Interviewer: The target is a bacterial Fe2OG dioxygenase domain-containing protein: MREITKGLRPPTRHGNNERKRAAEVGNAVRYPSDHKTFLEQCRAAGQARPTPLLLKYGEGDYNCLHQDLYGTIAFPLQLTVLLSLPQEDFKGGEFVLTEQRPRMQSRVEVVSLSQGEGVVFAVNQRPVRGKRGVYRVGMRHGVSCFRSGRRFTLGIIFHDAA

The starting minibinder is: MSDIIRRAVAEYAKINHNARVKFIYPEGHISETVRKELQELLDQLVEGEDDESAIERLYRVLLRLHDEHDGI

Folding the sequences together gives this model.
């Protein structure tokens, strides 16, 4: 059984070469066409602990800004679905994304979800088209402090943890 | 695990979904076809239908989405 972790801890600090874009470095870093094979790669690299699927938050809970990076292997996208009804089942607990360009302060987006809505976002970095071509911005996500109630989310991370 | 998902499905089944999947990678949009496919698979997952198959299909859809947009 997976339960929500009260998020006072920063995310793992491990960098991971597997999160580089395949096109960027000219190596053949590719993700397998099926998830089972990808999880076998995770296991071979010591990442065999399942990541949470159902998350529960209550009053006073929060999750610091972080990235779900747990080792050398990471899938580039993750997904969160809101299962509870905002303003009725809970208050606070806003889903927050930040983007940080190199040597710049972070930009914040509060992703307002209704019950049953999902958001797909980058685990580590996303490409951005600028005047001088494509560059990458760092992505972090978190959950603001809950003022009241309880919130359930379905959180899908396609790689396992160490 | 399935008990936790079953409880989540009970909460989810009480709502009428016209929800859309938002996409923040890349900034902007996914096609309506992909959005509907994602929503359908999420509904299947939350309703507890063959979780492994739904996760596998979600992986494939997100992998395709990543491959289409990562190089911009």

Designer: All structures and binding effects here come from computation, not measurement.

Interviewer: The first variant combines E11A, F23Y, L45M and L58K. Binder Glu11 sits near the target's like-charged Asp89, Phe23 touches target Val120, Leu45 grazes Leu154 and Ile156, and Leu58 meets Phe158. How would you characterise the outcome?

Designer: Predicted binding is greatly impaired, and no reliable pose emerges. Putting a charge against Phe158 may be costly, though any of the four replacements could contribute.

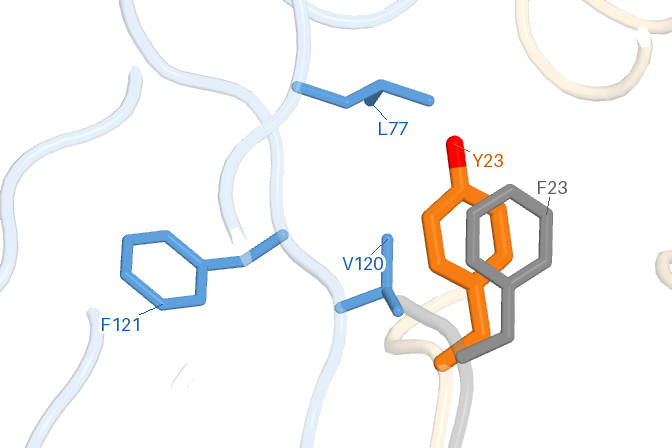
F23Y near target Leu77, Val120 and Phe121, with the old side chain gray, the new one orange and target residues blue. Only one of the repeated predictions is pictured each time, with dashes for its possible hydrogen bonds; the discussion ignores those that don't recur across predictions.

Interviewer: Next are I24N and D70P, both in loops. Binder Ile24 pairs backbones with target Val120, and Asp70 forms a salt bridge with target Arg136. Which binds more strongly, variant or baseline?

Designer: The baseline is predicted to. In a shifted pose, Asn24 keeps the pairing, touches target Leu97 and hydrogen-bonds to Glu109, but Pro70 has no lasting contact. Losing the salt bridge may outweigh those gains.

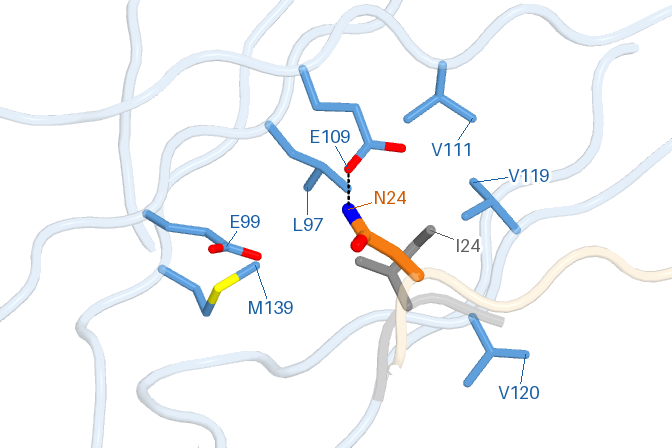
I24N with target Leu97, Glu109 and Val120.

Interviewer: Consider I24Y, E27Y, Y59R and I72L. Besides Ile24's backbone pairing, binder Glu27 bridges to target Arg126, Tyr59 lies against the target's Pro32 to His35 stretch, Phe38, Phe75 and Phe158, and Ile72 touches Pro127 and Arg129. If built, would this beat the baseline?

Designer: Most likely yes, by the prediction, so it becomes the baseline. The pose shifts. Tyr24 covers target Val111, Leu113, Glu117 and Val119 and adds backbone pairing with Gly118. Tyr27 rests on Phe121, Ala122, Arg126 and Met139. Arg59 keeps His35, Phe75 and Phe158, while Leu72 meets Pro127, Val128 and Val134. The new rings plausibly bury more hydrophobic surface, but no replacement can be credited alone.

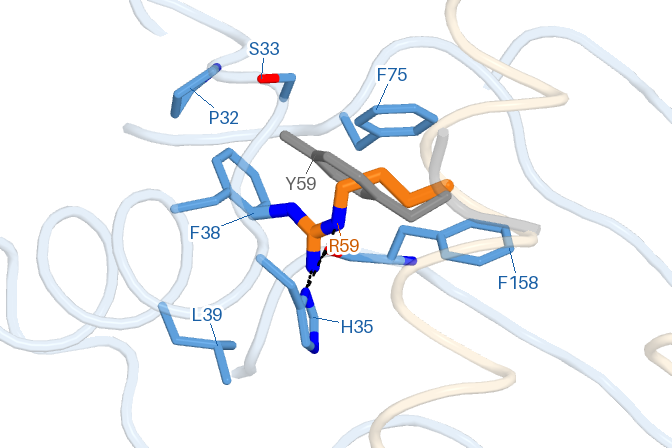
Y59R with target His35, Phe75 and Phe158.

Interviewer: Now A8V and Y25F. Binder Ala8, in the first helix, touches target Leu54, and the loop residue Tyr25 touches target Leu77 and Val120. Does this pair weaken binding?

Designer: No, it strengthens predicted binding, and both carry forward. Val8 adds target Met1, Phe25 keeps its partners, and binder Pro26 now meets target Leu97 and Val119. Slightly more bulk and one less hydroxyl may both suit these nonpolar surroundings.

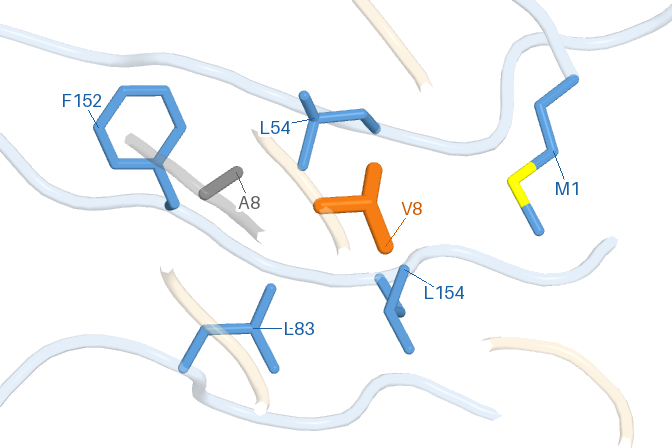
A8V with target Met1, Leu54 and Leu83.

Interviewer: The binder's last residue, Leu72, now only brushes target Val134. What does L72A do?

Designer: It impairs predicted binding. Ala72 makes no stable contact, and binder Asp70 trades its salt bridge with target Arg136 for contact with Pro127. Leucine may help position the tail.

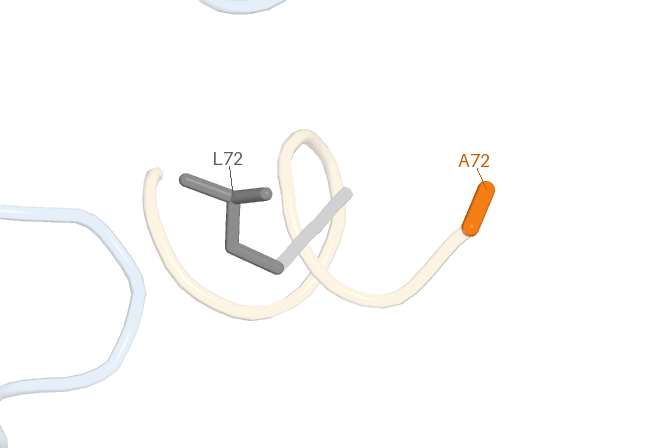
L72A, with the old binder laid onto the new pose and no target residue close enough to draw.

Interviewer: Take K22L, L58I, R60F and D70E. Binder Lys22 touches target Glu117 and pairs with Gly118, Leu58 meets Phe158, Arg60 hydrogen-bonds to Ser33's backbone, and Asp70 bridges to Arg136. How does this rank against the baseline?

Designer: The baseline is predicted to bind far more strongly. Leu22, Ile58 and Glu70 keep the old contacts, but Phe60 loses the hydrogen bond and binder Leu42 leaves target Leu79. Removing two positive charges may matter; the contacts alone explain little.

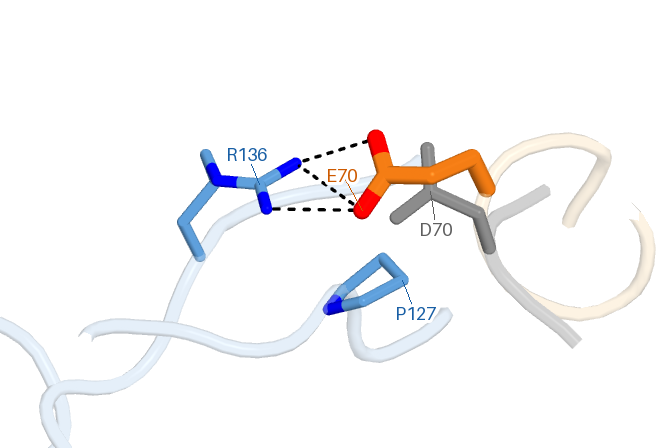
D70E with target Pro127 and Arg136.

Interviewer: Binder Pro26 rests on target Leu97 and Val119. Would a P26L variant beat the baseline?

Designer: Probably not; it is predicted to fall far short. Leu26 finds no consistent partner, and binder Lys22 loses its side contact with target Glu117. Proline's ring restricts the backbone, so it may hold this loop in shape.

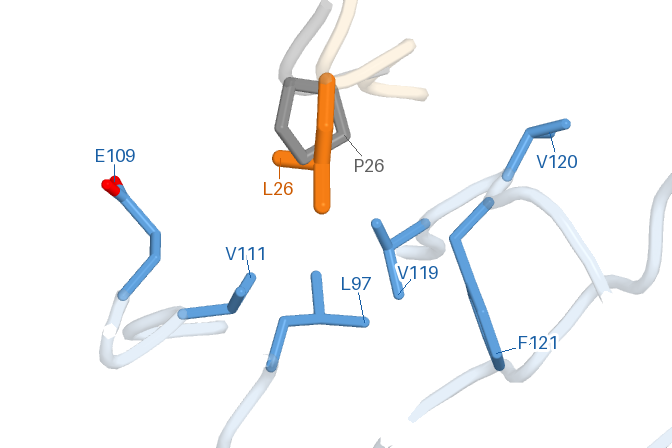
P26L with target Leu97 and Val119.

Interviewer: Binder Tyr24 covers target Val111, Leu113 and Val119 and hydrogen-bonds to Glu117. Does Y24E weaken binding?

Designer: Yes, sharply, in the model. The pose shifts, and although Glu24 keeps the backbone pairing and hydrophobic neighbours, it puts a negative charge beside target Glu117. Repulsion and the missing ring are likely costs.

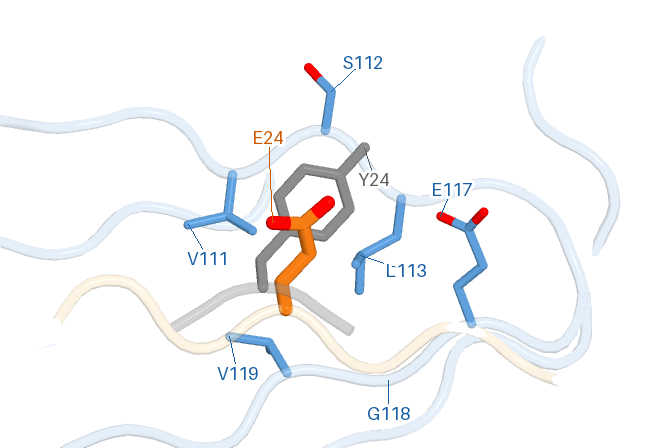
Y24E with target Val111, Leu113, Glu117 and Val119.

Interviewer: Next come M1I, I15S, Y24H and R59N. Binder Met1 has no regular partner, Ile15 touches target Gln115 and Gly116, Tyr24 sits as before, and Arg59 reaches Pro32, Ser33, His35, Phe38, Phe75 and Phe158. What is the outcome?

Designer: Predicted binding is much poorer, with a changed pose. Ile1 touches target Glu3, Ser15 hydrogen-bonds to Gln115, and His24 keeps tyrosine's contacts. Asn59 retains only Phe75 and Phe158, and binder Pro26 and Asp70 lose their partners. Shorter side chains may cover too little surface.

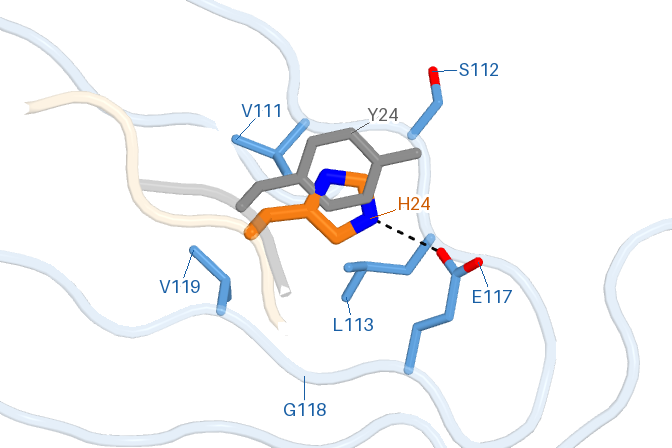
Y24H with target Val111, Leu113, Glu117 and Val119.

Interviewer: The binder's loop residue Ile30 just grazes target Val120. Which binds more strongly, I30S or the baseline?

Designer: The baseline, by a wide predicted margin. Ser30 holds no contact, the pose moves, and binder Tyr24 loses target Leu113 and its hydrogen bond to Glu117. Isoleucine may support the loop from within the binder.

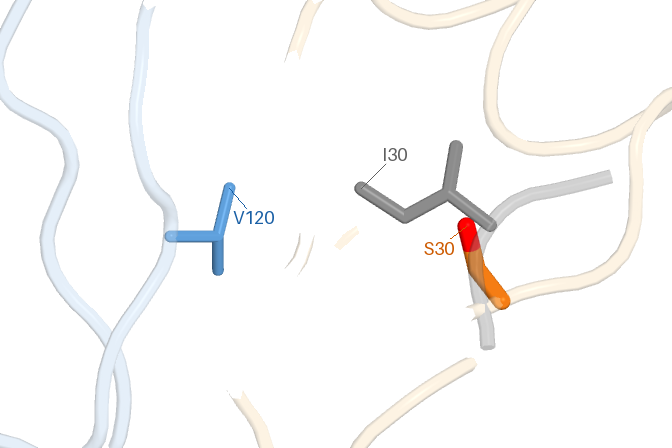
I30S with target Val120.

Interviewer: Consider V21Q, K22T, F25M and L62I. Binder Val21 brushes target Gly116 and Glu117, Lys22 meets Glu117 and Gly118, Phe25 touches Leu77 and Val120, and Leu62 sits among Phe75, Leu77, Gln78, Val120 and Phe158. Would this beat the baseline?

Designer: Probably not; predicted binding is far weaker. Gln21 drifts out of contact, Met25 loses target Val120 and Ile62 loses Gln78, while Thr22 keeps lysine's contacts. Several small misfits may add up.

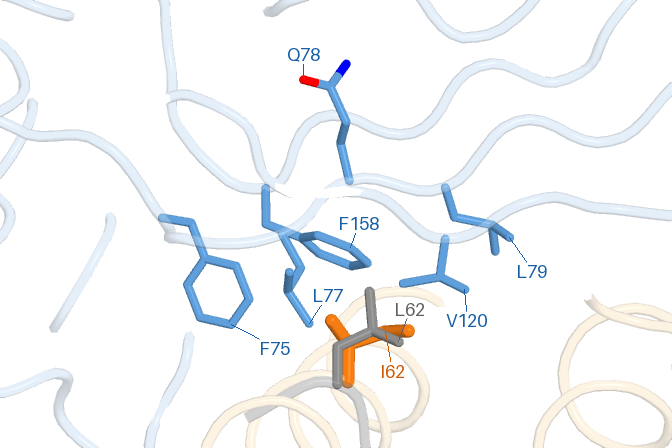
L62I with target Phe75, Leu77, Val120 and Phe158.

Interviewer: Binder Tyr12, in the first helix, only lightly touches target Leu83. Does Y12V weaken binding?

Designer: Yes, a large loss is predicted. Val12 sits against Leu83, yet binder Leu42 loses target Leu79. That hardly explains the drop; perhaps the ring braces the binder's helices.

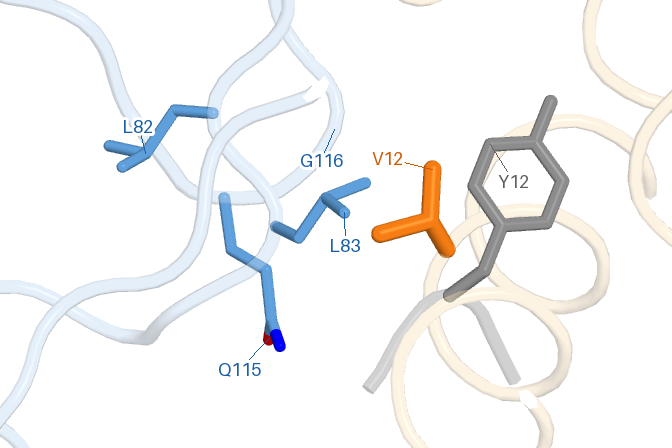
Y12V with target Leu83, Gln115 and Gly116, the old binder laid onto the new pose.

Interviewer: Now M1Q, F23D, L42K and I55M. Binder Met1 is free, Phe23 touches target Leu79 and Gly118, Leu42 touches Leu79 and Val81, and Ile55 meets His35 and Phe158. How does binding fare?

Designer: It is severely impaired in the prediction, with no dependable pose. Asp23 and Lys42 bring charges to a hydrophobic patch, where shedding their water would probably be expensive, though neither is tested alone.

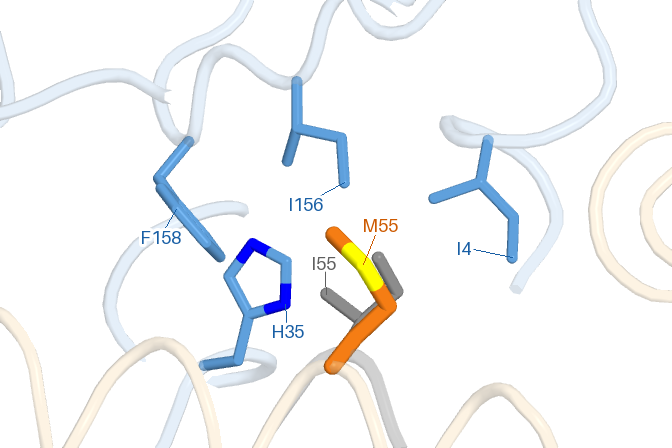
I55M with target His35, Ile156 and Phe158.

Interviewer: Binder His66, in the third helix, lies on target Pro76 and Leu77. How does H66Y rank against the baseline?

Designer: The variant appears stronger in the model and becomes the baseline. Tyr66 keeps both partners, and its larger ring may cover them better. The pose also shifts: binder Ile55 gains target Pro50, while Tyr24 leaves Glu117 and Phe25 leaves Leu77.

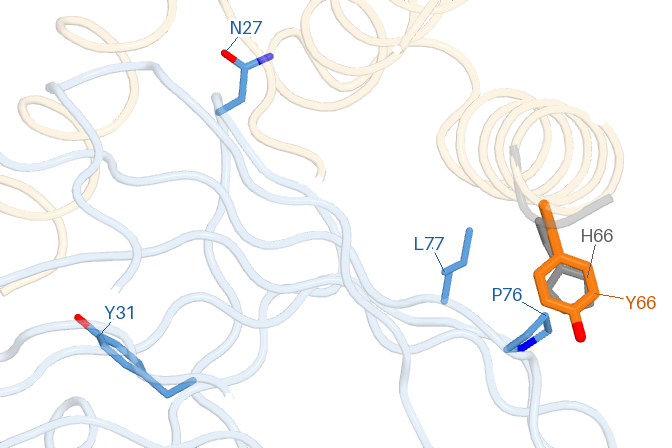
H66Y with target Tyr31, Pro76 and Leu77.

Interviewer: Binder Lys22 still touches target Glu117 and pairs with Gly118. If built, would K22Y beat the baseline?

Designer: Probably not; it is expected to bind far more weakly. Tyr22 keeps both contacts, but the first helix's contacts rearrange, with binder Tyr12 leaving target Val81 and Gly116. A positive charge near Glu117 may matter, which also fits the variants carrying leucine or threonine here.

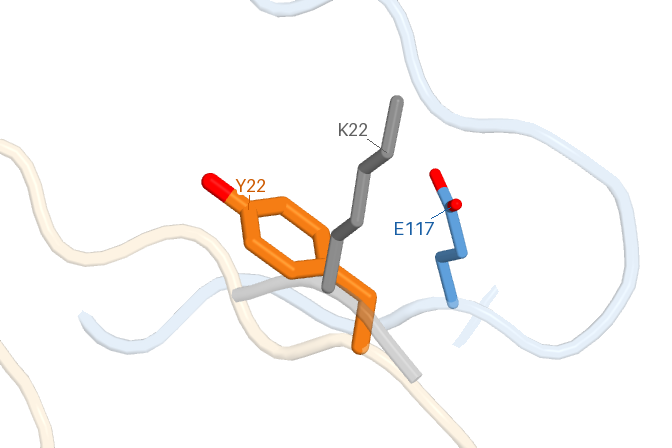
K22Y with target Glu117.

Interviewer: Binder Val9, in the first helix, has no persistent target contact. Does V9I weaken binding?

Designer: No, predicted binding looks about the same, and the baseline stays. Ile9 skims target Leu54 and Leu83, and binder Glu11 gains a hydrogen bond to target Gln115. These additions seem too marginal to matter.

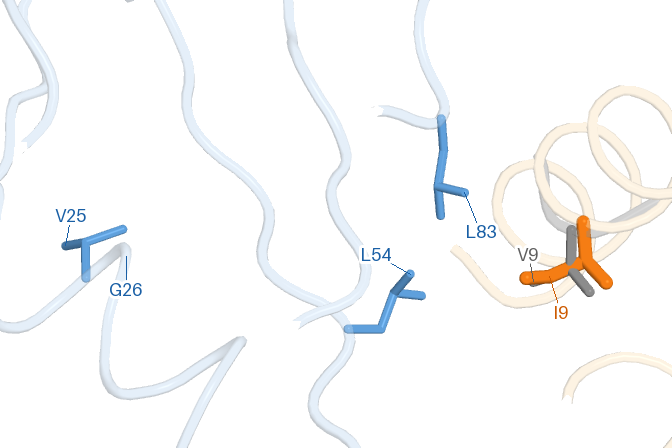
V9I with target Leu54 and Leu83.

Interviewer: Take K14R and R59W. Binder Lys14 stays clear of the target, while Arg59 lies against target Phe75 and Phe158. How would you describe the result?

Designer: Predicted binding is greatly impaired. Arg14 remains free, while Trp59 adds target Tyr31, Pro32, Asp34, His35 and Phe38. But the pose shifts, and binder Tyr24 loses target Val111 and Ile55 loses Pro50. The bulky ring may displace the binder, so more local contact need not help.

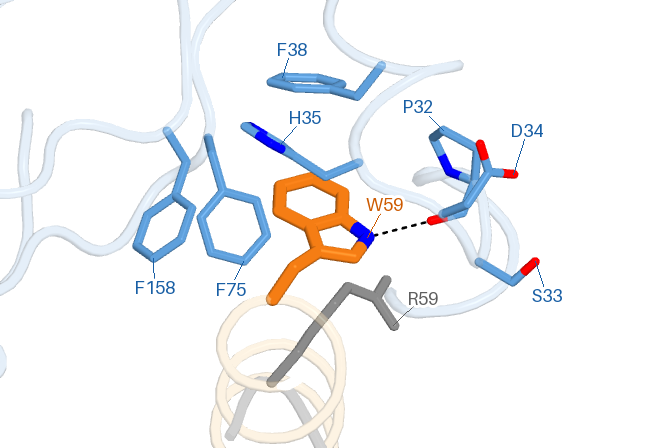
R59W with target Pro32, His35, Phe38, Phe75 and Phe158.

Interviewer: Consider K22Y with P26F. Binder Lys22 meets target Glu117 and Gly118, and Pro26 now only grazes Leu97, Glu109 and Val120. Which is stronger, variant or baseline?

Designer: The baseline is predicted to be far stronger, and the variant has no trustworthy pose. K22Y is already costly alone, and losing proline may further loosen the loop.

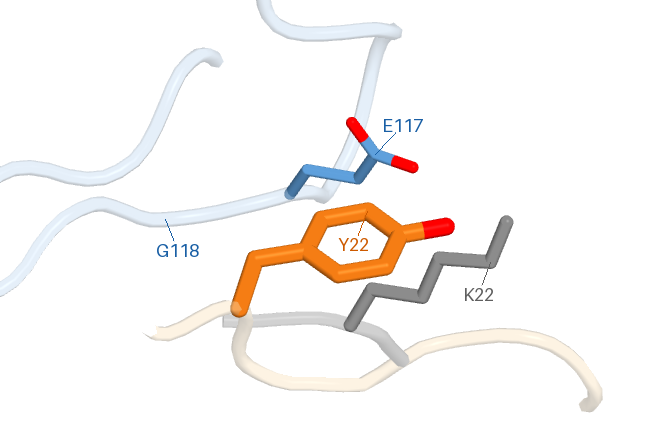
K22Y with target Glu117 and Gly118, the variant laid onto the earlier design's pose.

Interviewer: Which design comes out best overall?

Designer: The one carrying A8V, I24Y, Y25F, E27Y, Y59R, H66Y and I72L. It is predicted to bind far better than the start, with a confidently modelled interface: MSDIIRRVVAEYAKINHNARVKFYFPYGHISETVRKELQELLDQLVEGEDDESAIERLRRVLLRLYDEHDGL

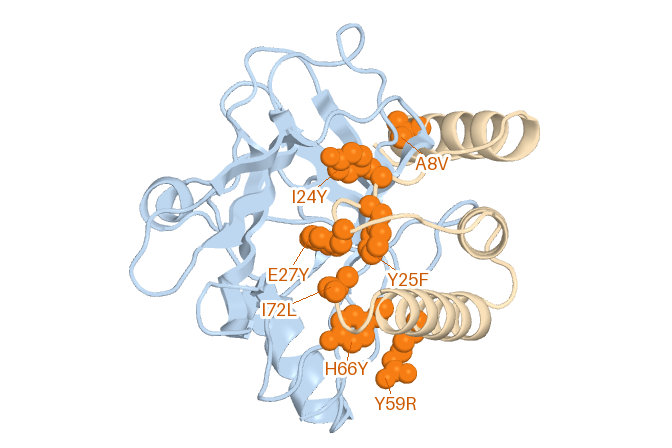
The whole final complex, with the target pale blue, the binder pale orange and side chains that differ from the start as orange spheres.

Interviewer: What does this target want from a binder?

Designer: The predictions favor a loop that pairs backbones with target Gly118 and Val120 through binder positions 22 and 24. They favor lysine at 22 beside target Glu117, proline at 26, and aromatic rings at 23, 24, 25 and 27. Tyr24 covers target Val111 and Val119 and hydrogen-bonds to Glu109, while Tyr27 lies on Phe121, Arg126 and Met139.

Around that loop, they favor mostly hydrophobic helix faces. Binder Val8 and Tyr12 meet target Leu83, and Leu42 meets Leu79 and Val81. Binder Ile55, Leu58, Arg59 and Leu62 gather around target Phe158, with Tyr66 on Pro76 and Leu77.

The predictions disfavor a negative charge at 24 and shrinking Tyr12, Ile30 or Leu72, however slight their contacts look. Less certainly, since these come from combined replacements, they argue against charges at 23, 42 or 58, and asparagine or tryptophan at 59.